Target, bacterial large ribosomal subunit protein uL23: MDARDILIRPLITERTTELMAEGKYVFVVAKAANKIEISKAVSDIFKVKVESVNTVNVLGKVKRMGRSIGKRSDYKKAIVKLAAGETIEFFEA

Starting nanobody, numbered sequentially along the chain: DVQLVESGGGLVQPGGSLRLSCAASESLDDDDQLAWYRQGPGEQRELVAVIYFGDRAKYADSVKGRFTISRDNAKNMVYLLMSNLRPEDTAVYYCNRLWETPWGQGTQVTVSS

Backbone model:
């Protein structure tokens, strides 16, 4: 599985931004990706040393779609702890 | 998956202004990271602006001070207000969630005298 197929998008919320102070970065990842694959993908893409990865399966949110109600797909999130001094900038191309 | 459709592009003179719009297929909330990208002729697509929680925004250095990203989550809309436009801003502009694919058709902005 290609590294870009593993890391789908960052999760940037008030809470996850607080985690950055602890060296932790949160991503939506492919459901089939395991912790080893996620760690390698982050290291390869961002050129950082990963200390650990934890994953959580999350139910998709219910959303209004015009007149109807829809549900976003369920997803897996990964909480990636980087080695001391490492950072990731989410807002690069 | 959220579908996002861009509009509002056009031909404008240098120094002019233009507001791009992006309509989402479903409601947006504060936890959505929404971005404008652009791709000029013969260039790679680049991130222009992103809006995220609390309507915080970040901008590419090339557009900082001239472009403003905003959104109205109740209306499922994202906007890019472009001011003091320059020929190098000529590009197809795309709206998407940060890092996501696929890309829509985009909206063409042409800055020419």

All structures and binding effects here are computed, and however plausible, none has been measured.

## Variant 1: F53Y

Relative to the starting design, F53Y leaves the predicted interaction neither stronger nor weaker. In CDR2, either ring rests against target I12, T13, E14 and T17. Tyrosine adds a hydrogen bond to T17, while binder W99 loses one to the backbone of target F90. The starting design stays.

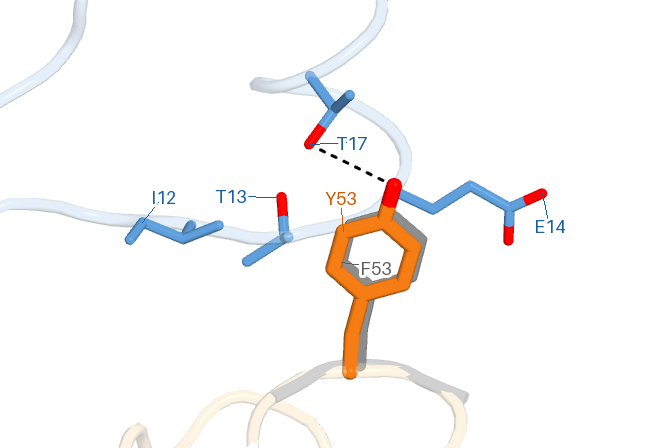
F53Y beside target I12, T13, E14 and T17, with the old side chain gray, the new one orange and the target's residues blue. Here and below, any dashes link polar atoms that lie close in one sampled model; some don't hold up in repeat predictions, and the text doesn't count them.

## Variant 2: D29E and F53Y

With D29E and F53Y, modelled binding holds about steady. The longer acid in CDR1 keeps the salt bridges to target K61 and K63, and Y53 again bonds to T17. Nearby contacts shift, with binder S27 trading a backbone hydrogen bond to target R64 for one to K63. Neither mutation is kept.

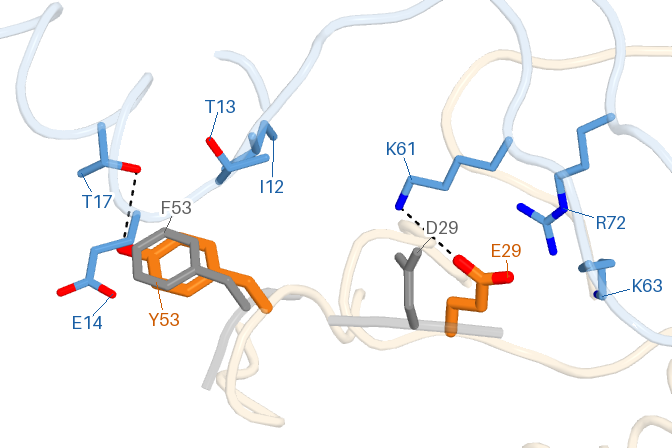
D29E and F53Y with target I12, T13, E14, T17, K61, K63 and R72.

## Variant 3: Y52I

Y52I is predicted to be highly detrimental to binding, and is dropped. Y52 in CDR2 lies against target I12 and F91, whereas the variant cannot be placed reliably on the target. Isoleucine is hydrophobic but shorter and branched, so it may fail to span these two residues.

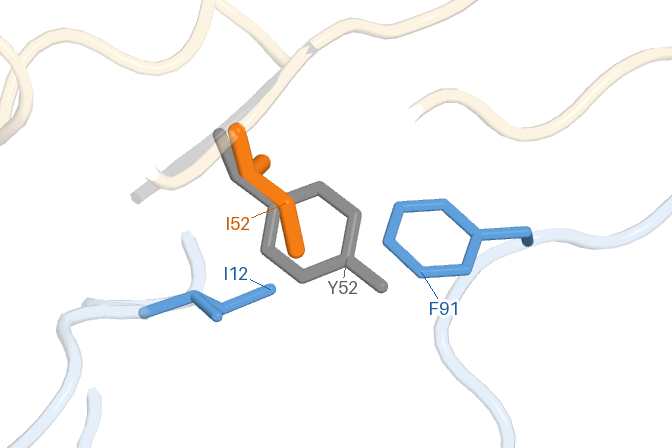
Y52I near target I12 and F91.

## Variant 4: Q33K and R97H

The Q33K and R97H variant loses much of its predicted strength, and is set aside. Q33 in CDR1 touches target I12 and hydrogen bonds to its backbone, while R97 in CDR3 sits near the like charges of target R9 and R72. Any relief of that repulsion might be outweighed by replacing the glutamine, but no dependable complex emerges and the effects cannot be separated.

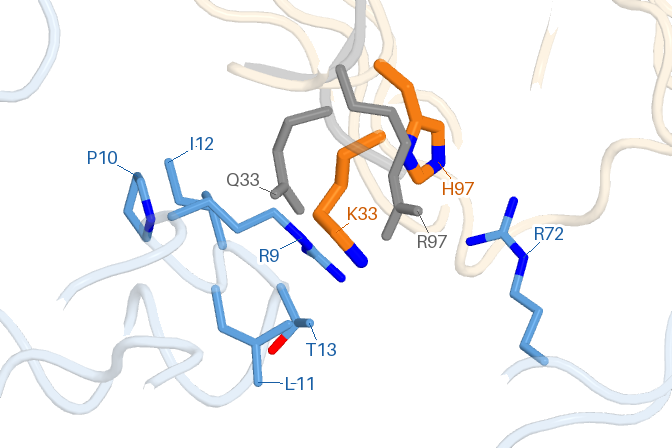
Q33K and R97H near target R9, P10, L11, I12, T13 and R72.

## Variant 5: F53I

F53I may make the binder far less potent than the best design so far, according to the prediction, and is not kept. Its position on the target becomes uncertain. Since phenylalanine and tyrosine both cover target I12, T13, E14 and T17, this patch probably needs a broad, flat ring.

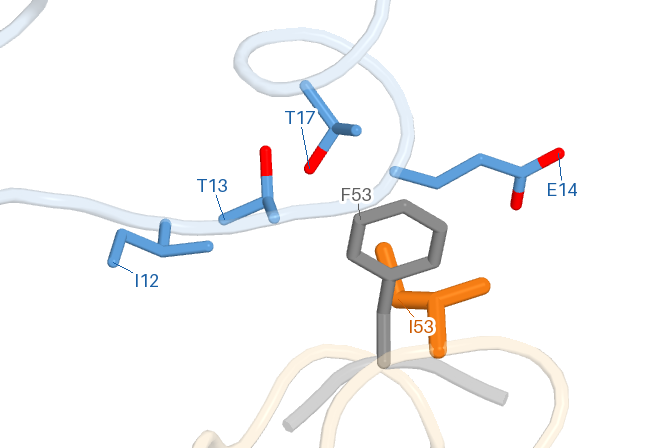
F53I near target I12, T13, E14 and T17.

## Variant 6: G54S and L98F

Together, G54S and L98F make the predicted interaction weaker, and the pair is dropped. S54 in CDR2 hydrogen bonds to target E14, where glycine had no lasting contact. In CDR3, L98 touched target P10 and F91, but F98 meets only I12. Binder Y52 also leaves F91, and binder F53 leaves I12. The new polar bonds may not repay this lost hydrophobic contact, though neither mutation can be singled out.

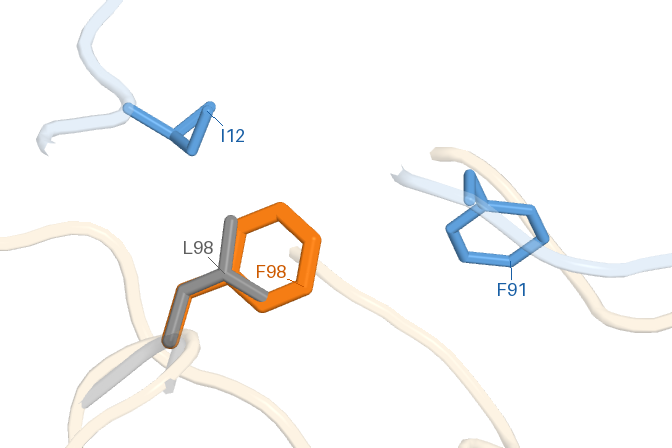
L98F near target I12 and F91, with the old binder laid onto the new pose.

## Variant 7: F53D

With F53D, modelled binding drops sharply and no trustworthy arrangement is found. Aspartate gives up the ring that covered target I12 through T17, and may also be repelled by target E14. F53 stays.

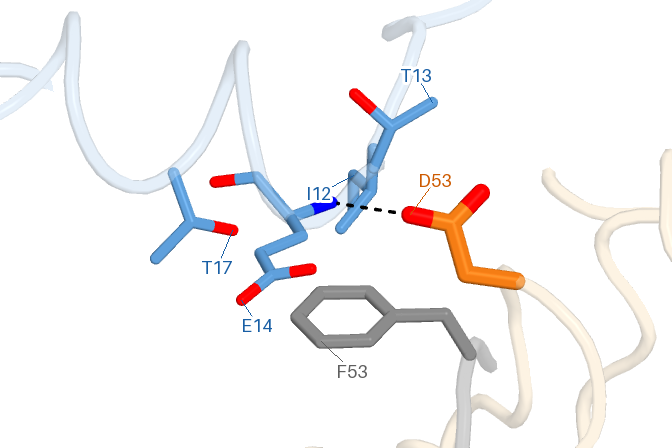
F53D near target I12, T13, E14 and T17.

## Variant 8: D32P and Y52N

D32P with Y52N is predicted to be very damaging to binding, and is discarded. The pair removes a CDR1 salt bridge to target R72 and the ring that meets target I12 and F91. Proline also constrains the loop. Any of these could explain why the complex is no longer well defined.

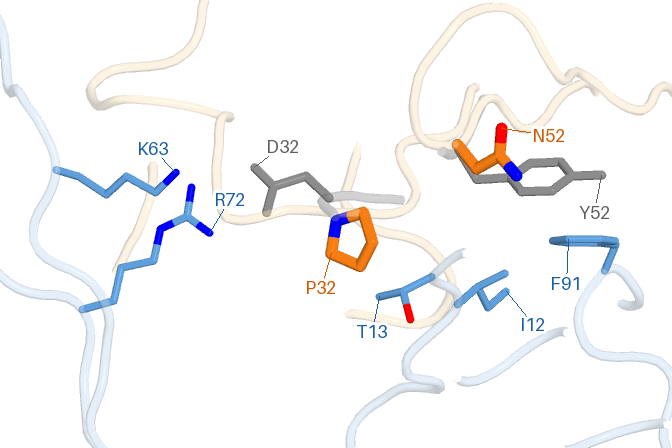
D32P and Y52N near target I12, T13, K63, R72 and F91, with the variant laid onto the earlier design's pose.

## Variant 9: D31P and D32L

The D31P and D32L variant falls far below the best design so far in predicted strength, with no reliable placement. D31 touched target T13 and paired with K61, while D32 paired with target R72. Removing two acids from a loop facing basic residues is a likely cause, though proline may also distort it. Both aspartates stay.

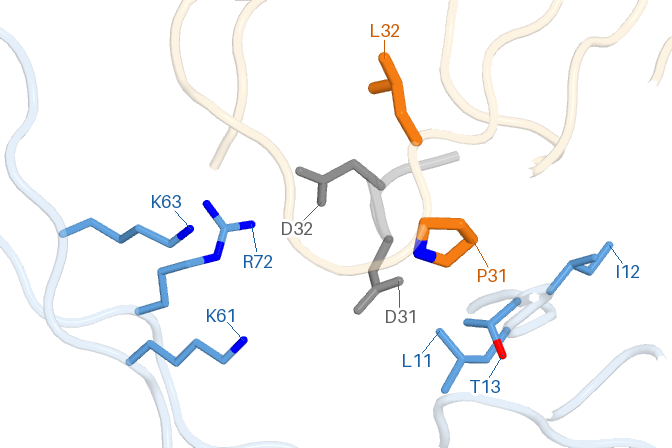
D31P and D32L near target L11, I12, T13, K61, K63 and R72.

## Variant 10: S27G and F53Y

S27G with F53Y is expected to leave the binder about equally potent, and is not adopted. In CDR1, glycine loses serine's side-chain hydrogen bond to the backbone of target R64, but keeps the main-chain bonds to R64 and R72. Y53 bonds to target T17 as before. The serine hydroxyl appears dispensable.

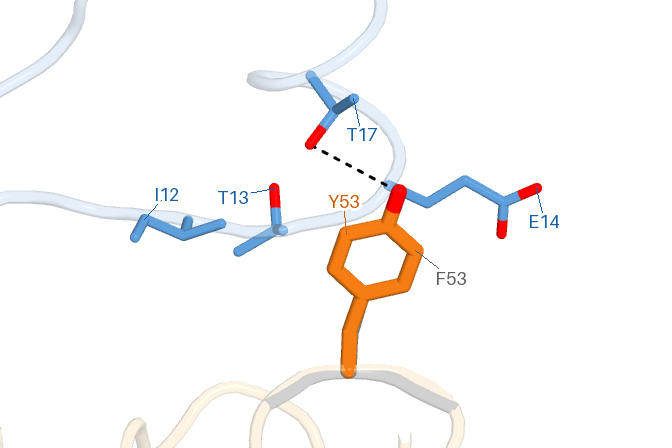
F53Y in variant 10, beside target I12, T13, E14 and T17.

## Variant 11: S27E and F53Y

Relative to the best design so far, S27E with F53Y makes the predicted interaction stronger. E27 preserves the hydrogen bonds to target R64 and R72 and also lies along K63 and R64. Its charge should suit this basic stretch, although it forms no salt bridge. F53Y alone changed little, which points to S27E as the source of the gain. Both mutations are carried forward.

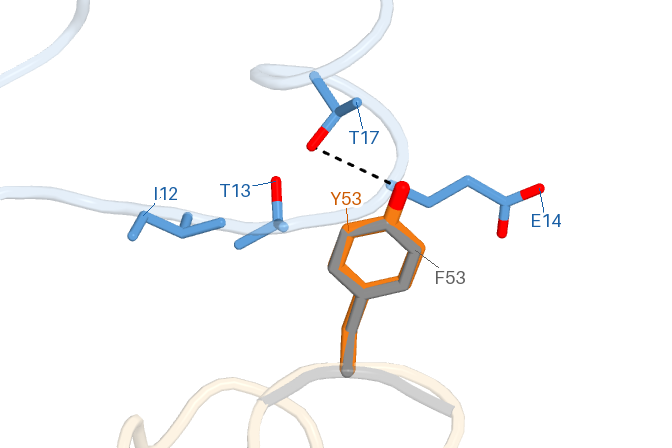
F53Y in variant 11, beside target I12, T13, E14 and T17.

## Variant 12: L98E

With L98E, modelled binding falls steeply and the nanobody cannot be positioned with confidence. L98 sits against target P10 and F91, a nonpolar surface that would offer a carboxylate little in return for shedding its water. The mutation is dropped.

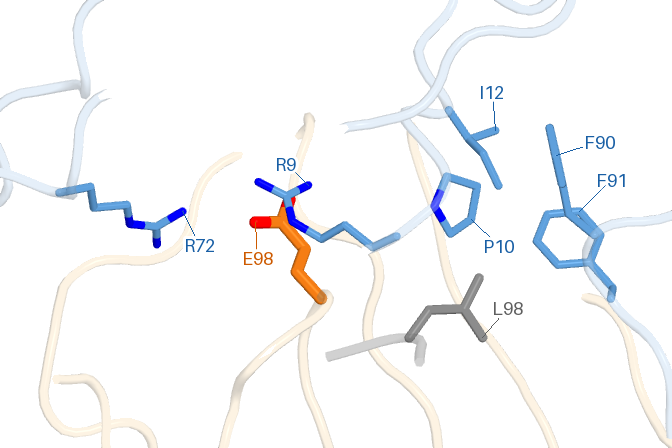
L98E near target R9, P10, I12, R72, F90 and F91, with the variant laid onto the earlier design's pose.

## Variant 13: Y52R

Y52R is predicted to be strongly detrimental, and is not kept. Arginine still touches target I12 but misses F91, as does binder L98. Binder Q33 also shifts its hydrogen bond from the backbone of target I12 to that of P10. As with isoleucine, the result suggests that an aromatic ring at 52 helps hold F91.

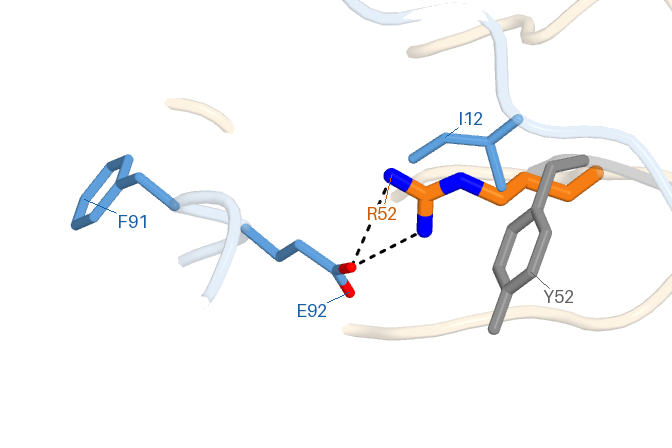
Y52R near target I12, F91 and E92.

## Variant 14: E26M

The E26M variant gains predicted strength and becomes the best design so far. This CDR1 residue still contacts target K63, M65 and R72, but gives up its salt bridge to R72, so the contacts alone do not explain the gain. Methionine may better suit M65 and the hydrocarbon stems of the two basic residues.

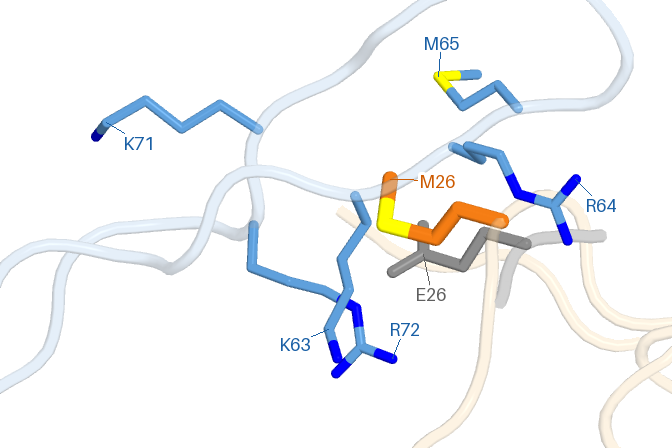
E26M beside target K63, R64, M65, K71 and R72.

## Variant 15: M26I and E100H

M26I with E100H may render the binder much less potent, as modelled, and the pair is dropped. I26 retains the contacts with target K63, M65 and R72. In CDR3, E100 touched target I8 and R9 and formed a salt bridge with R9, whereas histidine makes no persistent contact. That loss is the likelier cause, though it is not tested alone.

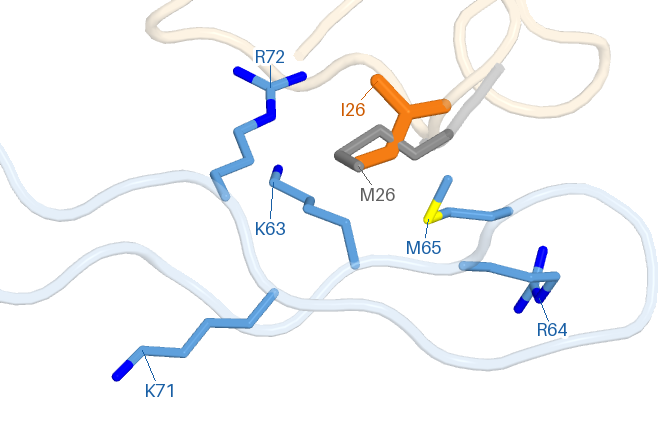
M26I beside target K63, R64, M65, K71 and R72.

## Variant 16: K58Y and L98F

Together, K58Y and L98F make the predicted interaction stronger, and both are carried forward. Y58 in CDR2 meets target F91 as lysine did, now with an aromatic ring. F98 keeps leucine's contacts with target P10 and F91 and adds I12 and F90, while binder W99 trades target F90 for L7. Fuller hydrophobic coverage could explain the gain. However, F98 reached only I12 in variant 6, so its fit seems to depend on context, and neither mutation earns sole credit.

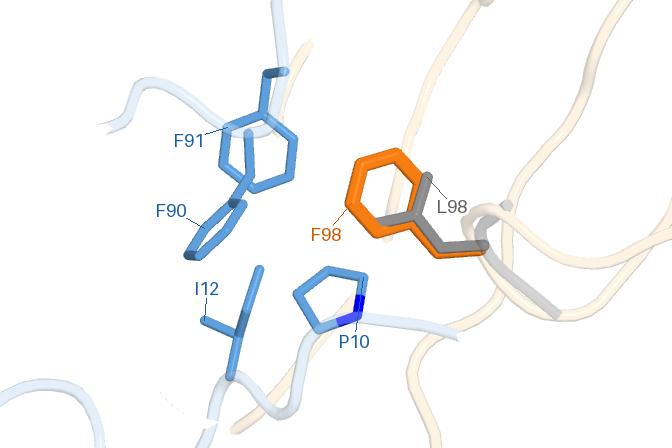
L98F beside target P10, I12, F90 and F91.

## Variant 17: M26E and E27S

With M26E and E27S, which restore two starting residues, modelled binding drops. E26 regains the salt bridge to target R72 but lacks methionine's contact with G70. S27 adds a hydrogen bond to the backbone of target R64 but no longer lies against K63. As in variants 11 and 14, close side-chain contact seems to matter more here than extra polar bonds. M26 and E27 stay.

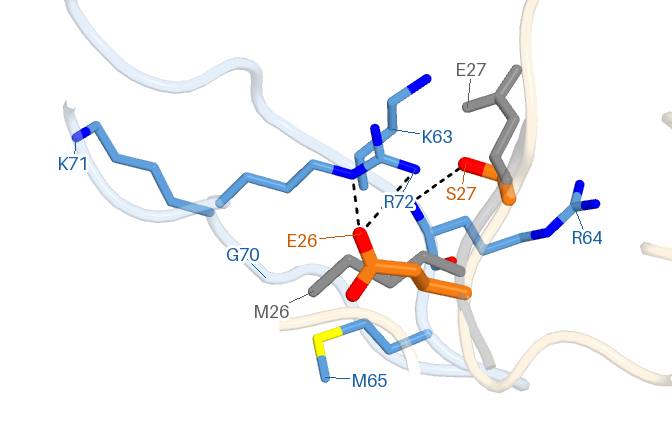
M26E and E27S beside target K63, R64, M65, G70, K71 and R72.

## What the predictions favor

Variant 16 is the best design overall. It carries E26M, S27E, F53Y, K58Y and L98F, has a confidently modelled interface, and is predicted to bind far better than the starting nanobody.

Final sequence: DVQLVESGGGLVQPGGSLRLSCAASMELDDDDQLAWYRQGPGEQRELVAVIYYGDRAYYADSVKGRFTISRDNAKNMVYLLMSNLRPEDTAVYYCNRFWETPWGQGTQVTVSS

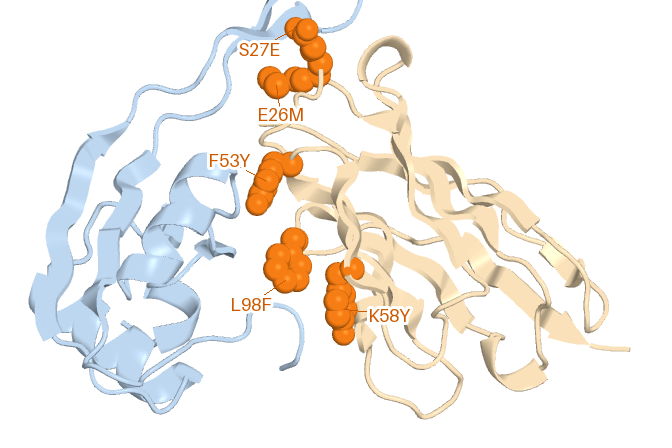
The final complex, with the target pale blue, the binder pale orange and side chains that differ from the start as orange spheres.

The predictions favor hydrophobic, largely aromatic coverage of target P10, I12, F90 and F91. Binder Y52, Y58 and F98 surround F91 together with L47 and V50, while W99 covers the neighboring surface around target L7, P10 and F46. Position 53 needs a ring, either phenylalanine or tyrosine, against target I12 through T17.

Along the target's basic stretch from K61 to R72, they favor methionine at binder position 26, glutamate at 27 with its backbone hydrogen bonds intact, and acids at 29, 31 and 32. Binder E100 pairs with target R9, and Q33 bonds to the backbone of target P10 and I12. Support for keeping 31, 32, 33 and 100 comes only from paired mutations.

The changes to avoid are nonaromatic residues at 52 or 53, an acid at 98 and, less certainly, prolines in CDR1 or removal of the acids that pair with target K61, R72 and R9.